User: The target is the bacterial DNA-binding transcriptional regulator BolA.

Target sequence: MSVGGAMSRRIESKVFDGFHPVHLEVNNESYMHNVPAGAESHFRLLIVSEQFEGKSAVQRHQAVYAILADEVKNDIHALGLQTLTPSEWQADQERNESPECLGDGKAET

Starting minibinder: NPFDKYGMSPDLLALVIQIAMIMIESKKSDKEKEIYFRNFISQRLRDLGLEKYEKSAVEIFRYLFAEWKRKNQ

This is the structural model for those sequences.
């Protein structure tokens, strides 16, 4: 069960209903901004779903905005997104599980 | 299409318009609509590696907002 506030739970519920993810992280990043304590205005999501198969990153983000249109319109100020298929996520985890030199292969190449 | 000059893919243009219309149709003040649009689009483009389109996206928003005001005044 999420320990986050009401908005975190709302986003989690809508994303689950919309994408049936095999893995979901809903991170409230509001504390990084000059906002009241306990604010729920800045979020970053990791969504891992088979429904992203065959879709570009742009198309995946379009689908997220369709699901969360009301929250973007009325409630939150920022939304960061990482949208992966399960195979993309497995590949990402294998790179991240290597020792110290994992940095993120991007910076090395 | 008045946005052809920006060289955006059709999917990117659709995403920019989607986010713009969400903000334009909100109950925020006019000033807040652009501020919040800039926040969302900047993060969106950064996550997608398409930051070079940020200025173009703001121009699209302003065009759409002006047209929306004309039709809804």
């Amino acid at each position: 069960m999420s320990v986050g506030g009401a908005m975190s739970r709302r986003i989690e519920s809508k994303v689950f209903d919309g994408f049936h993810p095999v893995h979901l992280e809903v991170n409230n990043e509001s504390y990084m901004h000059n906002v009241p304590a306990g604010a729920e205005s800045h979020f970053r999501l990791l969504i891992v779903s088979e429904q992203f198969e065959g879709k570009s990153a742009v198309q995946r983000h379009q689908a997220v905005y369709a699901i969360l249109a009301d929250e973007v319109k009325n409630d939150i100020h920022a939304l960061g997104l990482q949208t992966l298929t399960p195979s993309e996520w497995q590949a990402d985890q294998e790179r991240n599980e290597s020792p110290e030199c994992l940095g993120d292969g991007k910076a090395e190449t | 299409n008045p946005f052809d000059k920006y060289g955006m893919s059709p999917d990117l243009l659709a995403l920019v318009i989607q986010i713009a219309m969400i903000m334009i149709e909100s109950k925020k003040s006019d000033k807040e609509k652009e501020i919040y649009f800039r926040n969302f689009i900047s993060q969106r483009l950064r996550d997608l590696g398409l930051e070079k389109y940020e200025k173009s996206a703001v121009e699209i928003f302003r065009y759409l907002f002006a047209e929306w005001k004309r039709k809804n005044q």

Advisor: All structures and binding effects discussed here come from computer modelling rather than measurement.

User: Should I prioritize a candidate with Ala14 to Gly and Lys28 to Arg?

Advisor: No particular reason; predicted binding is about unchanged. Position 14 only grazes the target's Gln62 either way. In the binder's loop, Lys28 hydrogen-bonds to the target's Lys73 backbone, while Arg also reaches the Val72 and Ile76 backbones. The extra bonds bring no net gain, so the starting design remains the baseline.

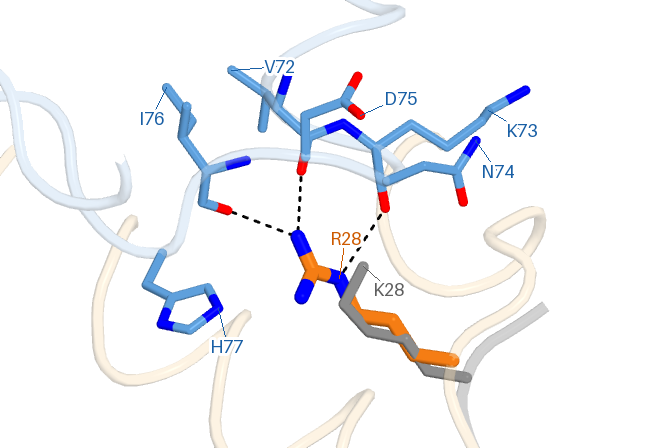
Lys28 to Arg near target Val72, Lys73 and Ile76, with the old side chain gray, the new one orange and target residues blue. The close-ups each come from a single predicted structure, whose polar contacts are dashed; the discussion ignores those that don't recur across predictions.

User: Tag Gln43 to Glu with Asp47 to Tyr: better, worse or tie?

Advisor: Far worse, as predicted. Both sit on the binder's second helix. Position 43 still rests on target Gly80, but Tyr47 trades Asp's salt bridge to target Arg44 and hydrogen bond to the Leu81 backbone for packing. Losing those bonds may be the cost, though neither substitution is isolated.

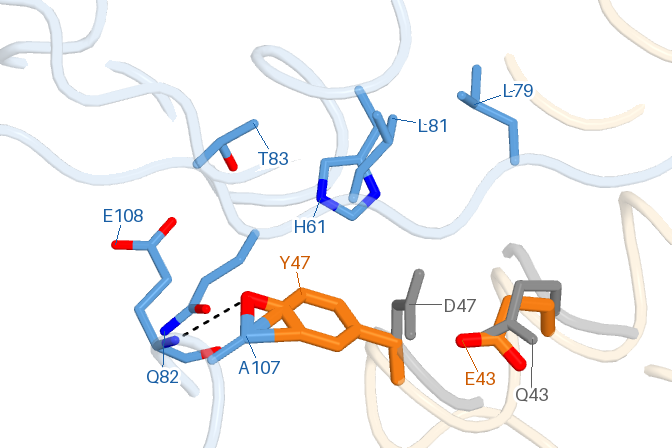
Asp47 to Tyr and Gln43 to Glu, with target His61, Leu81 and Gln82.

User: Is Tyr36 to Leu with Arg46 to Lys beneficial, detrimental or neutral?

Advisor: Beneficial in the model, and this becomes the baseline. Leu36 keeps Tyr's packing on target His77 without its hydrogen bond, suggesting that bond is dispensable. Position 46 has no stable target contact before or after. The contacts don't explain the gain, and the pair shares the credit.

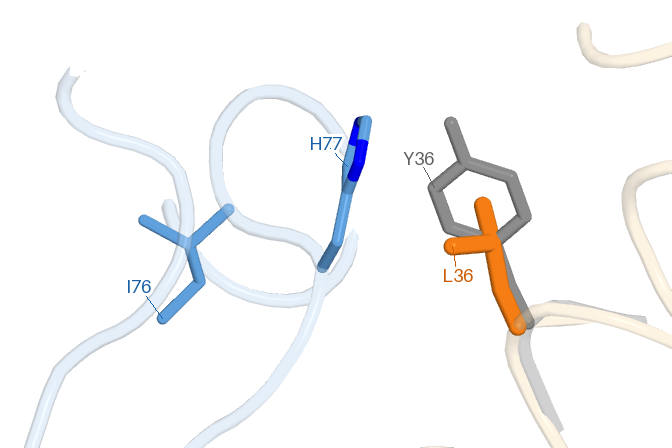
Tyr36 to Leu beside target Ile76 and His77.

User: Would Ile22 to Tyr bind more weakly than the baseline, or more strongly?

Advisor: Probably neither; the predictions are roughly equal. On the first helix, Ile22 lies against target Ala69, Val72 and Lys73. Tyr keeps these and adds packing and a backbone hydrogen bond at Tyr65. There seems to be room for a ring, but no reward.

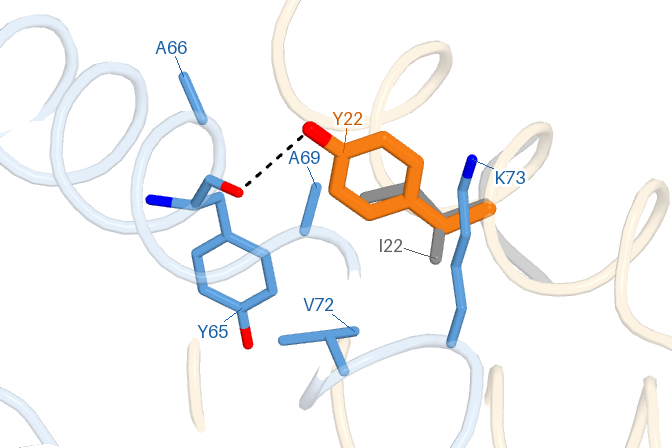
Ile22 to Tyr among target Tyr65, Ala69, Val72 and Lys73.

User: Imagine the baseline with Ser26 to Gln and Asn39 to Phe. How would affinity compare?

Advisor: Much lower predicted affinity. Position 26 stays against target Lys73. Asn39 only brushes target His77, whereas Phe presses on His42, His77 and Ala78. Meanwhile, binder Met23 and Leu36 lose their packing, so the ring may displace useful contacts, although Gln26 could contribute.

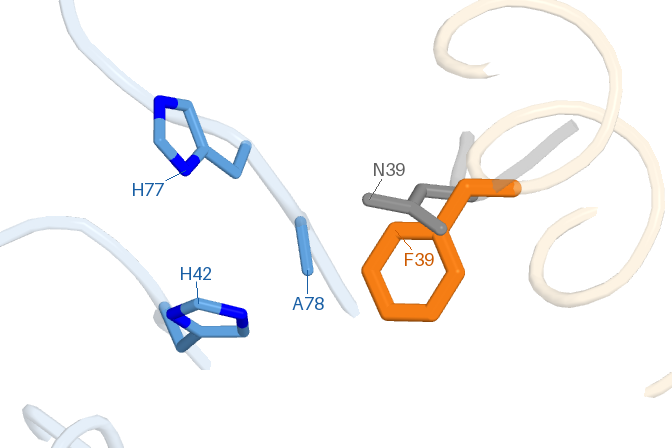
Asn39 to Phe beside target His42, His77 and Ala78.

User: Should I prioritize Leu36 to Phe with Leu48 to His?

Advisor: No; predicted binding falls sharply. Phe36 still meets target His77. His48 keeps Leu's contacts with target Ala57, Val58 and His61 and hydrogen-bonds to the last, but binder Leu15 loses contact with His61. A polar ring may suit this largely nonpolar patch poorly, though Phe36 may share the blame.

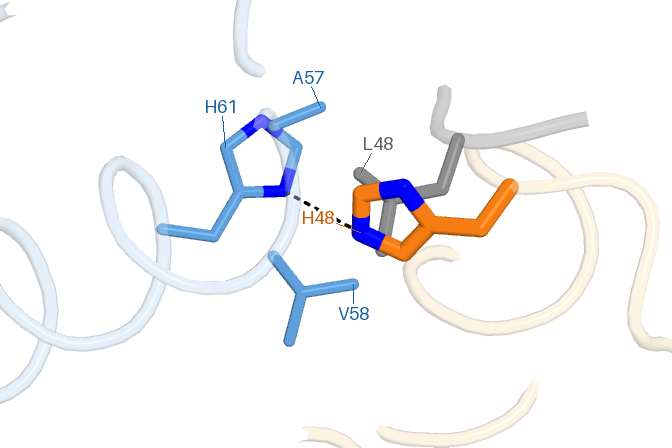
Leu48 to His against target Ala57, Val58 and His61.

User: How would you tag Leu50 to Ser?

Advisor: A predicted tie. Leu50, on the third helix, only skims target Val58, and Ser makes no lasting contact. That marginal touch apparently matters little.

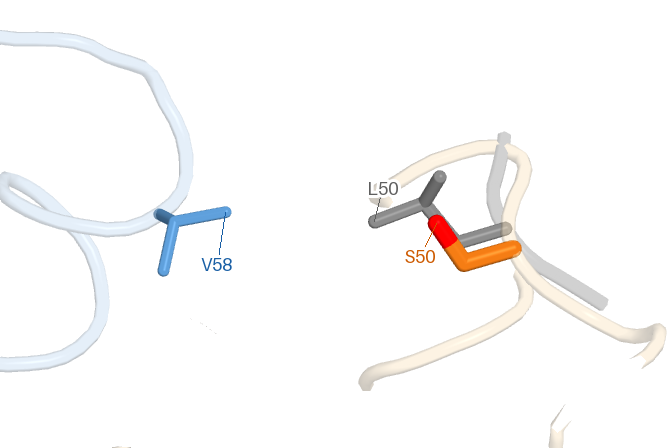
Leu50 to Ser near target Val58.

User: Which label fits Ile22 to Asp with Asp47 to Glu?

Advisor: Detrimental, by prediction. Glu47 preserves the salt bridge to target Arg44 and the bond to Leu81's backbone. Asp22, however, largely gives up Ile's packing on target Ala69, Val72 and Lys73. A short, charged side chain covers that surface poorly, making it the likelier, though unproven, cause.

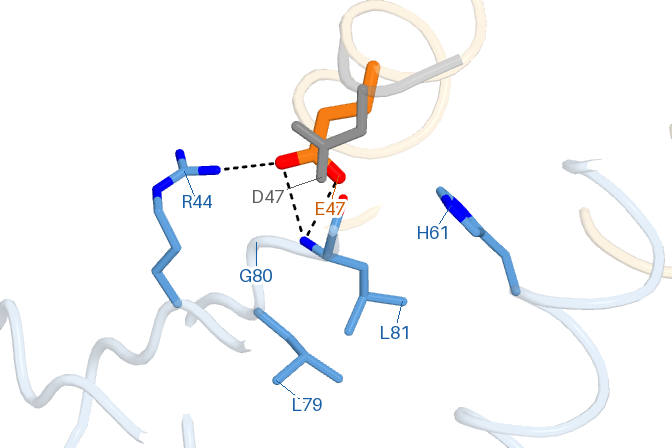
Asp47 to Glu with target Arg44, Gly80 and Leu81.

User: Would Gln43 to Arg bind more weakly or more strongly?

Advisor: More weakly, the model suggests. Arg keeps Gln's contact with target Gly80 and gains a salt bridge to Glu29, but also sits near the target's Arg44. Repulsion between these positive charges may outweigh the new bridge.

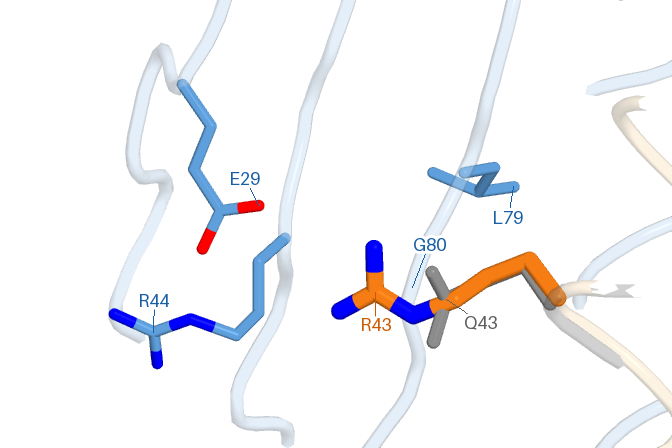
Gln43 to Arg near target Glu29, Arg44 and Gly80.

User: Suppose only Leu15 to Asn differs from the baseline. How does affinity compare?

Advisor: Lower predicted affinity. Leu15, on the first helix, nestles against target Val58, His61 and Gln62. Asn offers just a hydrogen bond to Gln62, and the binder's Arg44 loses contacts too. Hydrophobic coverage appears more valuable here than a polar bond.

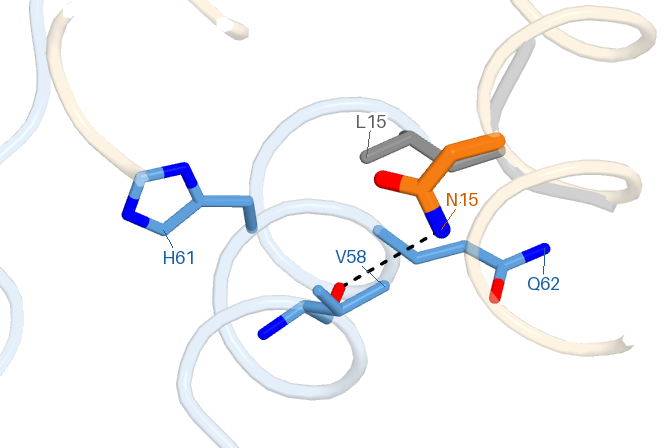
Leu15 to Asn beside target Val58, His61 and Gln62.

User: Is Phe40 to Tyr worth prioritizing?

Advisor: No; computed binding drops steeply. Phe40, on the second helix, sits among target Tyr65, Val72 and the stretch from Ile76 to Leu79. Tyr keeps that packing and bonds to the Ile76 and Ala78 backbones, while binder Arg44 loses its bond to target His61. Burying a hydroxyl in this snug site may cost more than the new bonds repay.

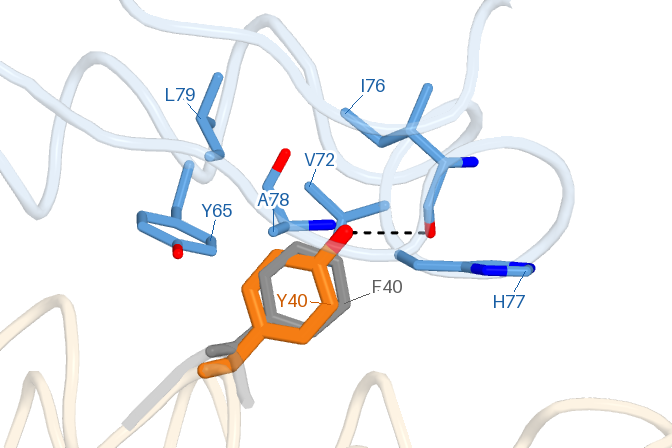
Phe40 to Tyr among target Tyr65, Val72, Ile76, Ala78 and Leu79.

User: Better, worse or tie for Gln18 to Glu?

Advisor: Far worse in the prediction. Gln18, on the first helix, hydrogen-bonds to the backbone of target Gln62; Glu shifts to Ala66. Gln's amide can donate a hydrogen bond to a backbone carbonyl and charged Glu cannot, which plausibly contributes.

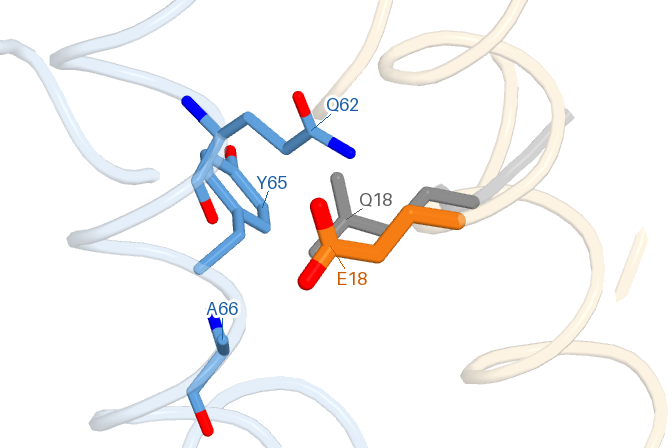
Gln18 to Glu near target Gln62, Tyr65 and Ala66.

User: What label would you give the binder's Arg44 to Ala?

Advisor: Beneficial, as modelled, so it joins the baseline. This second-helix Arg packs against target His61, Tyr65 and Leu81 and bonds to His61 and the Leu79 backbone. Ala scarcely reaches His61. Elsewhere, binder Gln18 gains packing on target Gln62, and binder Asn39 bonds to the His77 backbone. Removing a bulky, partly buried charge may let the helices settle better.

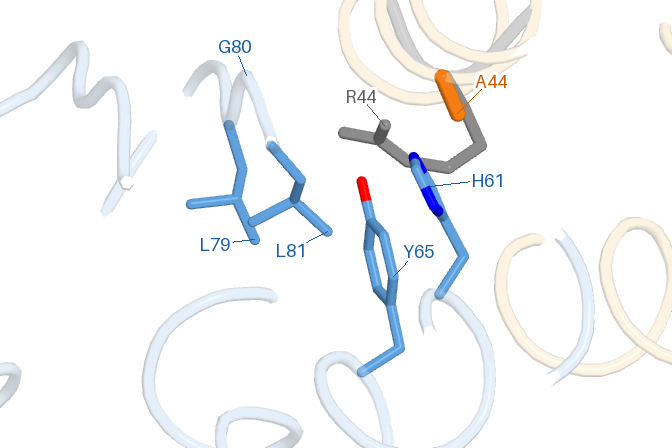
Binder Arg44 to Ala near target His61, Tyr65, Leu79 and Leu81.

User: Is Gln43 to Met a weaker or stronger binder than the baseline?

Advisor: Probably neither; predicted binding is similar. Met extends Gln's contact with target Gly80 along the strand to Ala78 and Leu79. This uncharged replacement seems tolerated, but its extra packing earns no promotion.

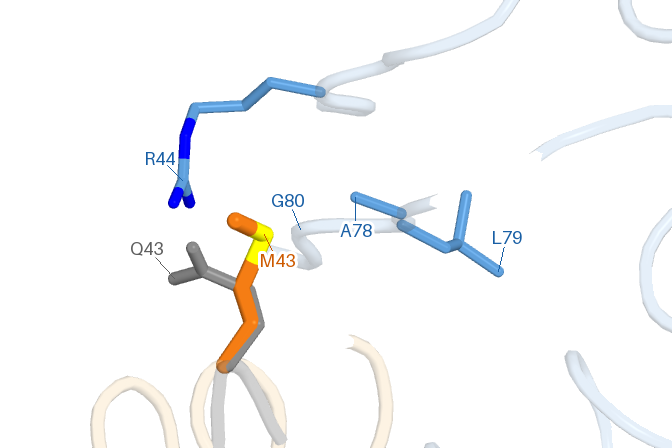
Gln43 to Met along target Ala78, Leu79 and Gly80.

User: Picture the baseline with Leu15 to Val and Ser26 to Trp. What happens to affinity?

Advisor: It is predicted to be much lower. Trp26 adds a backbone bond at target Lys73 and packing on Asn74. The shorter Val15 keeps target Gln62 but loses Val58 and His61, as Asn did. That suggests Leu's reach matters, though Trp's bulk could also hurt.

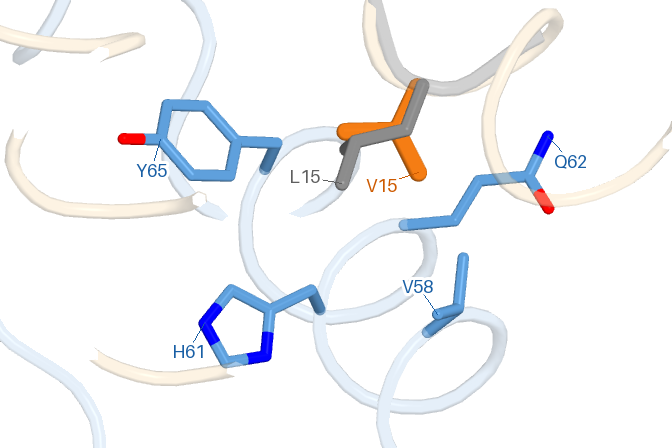
Leu15 to Val with target Val58, His61 and Gln62.

User: Should Glu25 to Lys be a priority?

Advisor: No particular reason; expected binding hardly moves. Either side chain, on the first helix, only grazes target Lys73, probably too loosely for the charge reversal to matter.

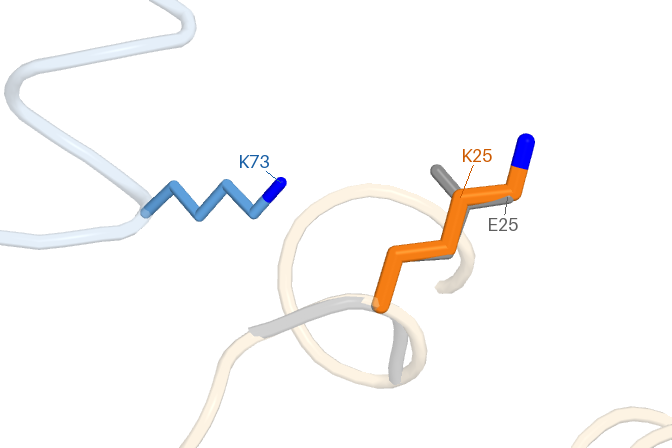
Glu25 to Lys near target Lys73.

User: And your tag for Ile22 to Leu?

Advisor: A tie in the model. Leu retains target Ala69 and Val72 but loses Lys73, and binder Gln18 loses its packing on Gln62. As with Tyr, a sizeable hydrophobic side chain seems sufficient. Ile stays.

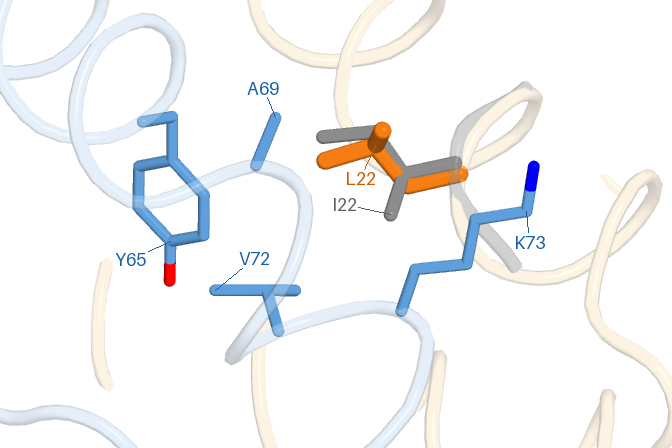
Ile22 to Leu beside target Ala69, Val72 and Lys73.

User: Which design comes out best, and what does this target want?

Advisor: The best carries Tyr36 to Leu, Arg46 to Lys and Arg44 to Ala. It is predicted to bind far better than the start, with a confidently modelled interface.

Final sequence: NPFDKYGMSPDLLALVIQIAMIMIESKKSDKEKEILFRNFISQALKDLGLEKYEKSAVEIFRYLFAEWKRKNQ

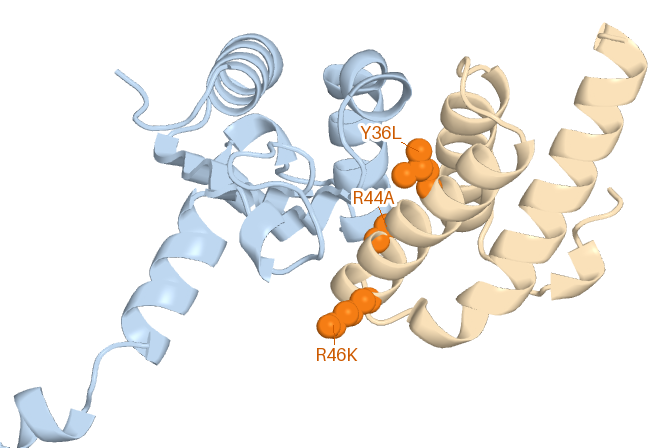
The final complex, with the target pale blue, the binder pale orange and side chains that differ from the start as orange spheres.

The predictions favor hydrophobic packing from the binder's first two helices: Leu15 and probably Leu48 around target Val58 and His61, Phe40 between Tyr65 and Leu79, and Ile, Leu or Tyr at 22 against Ala69 and Val72. They favor small Ala over Arg at binder position 44, and Leu36 together with Lys46.

The polar contacts to keep are binder Gln18 to the target's Gln62 backbone and, less certainly, Asp47 to target Arg44 and Leu81. Binder position 43 does best uncharged, as Gln or Met, while 25 and 50 tolerate the changes tried.

The predictions disfavor Asn15, Glu18, Tyr40 and Arg43 individually. Val15, Asp22, Gln26, Trp26, Phe36, Phe39, Glu43, Tyr47, Glu47 and His48 appear only in losing pairs, so their own effects remain uncertain. Extra contacts alone are a poor guide: the model favors preserving the hydrophobic fit and keeping added polarity out of it.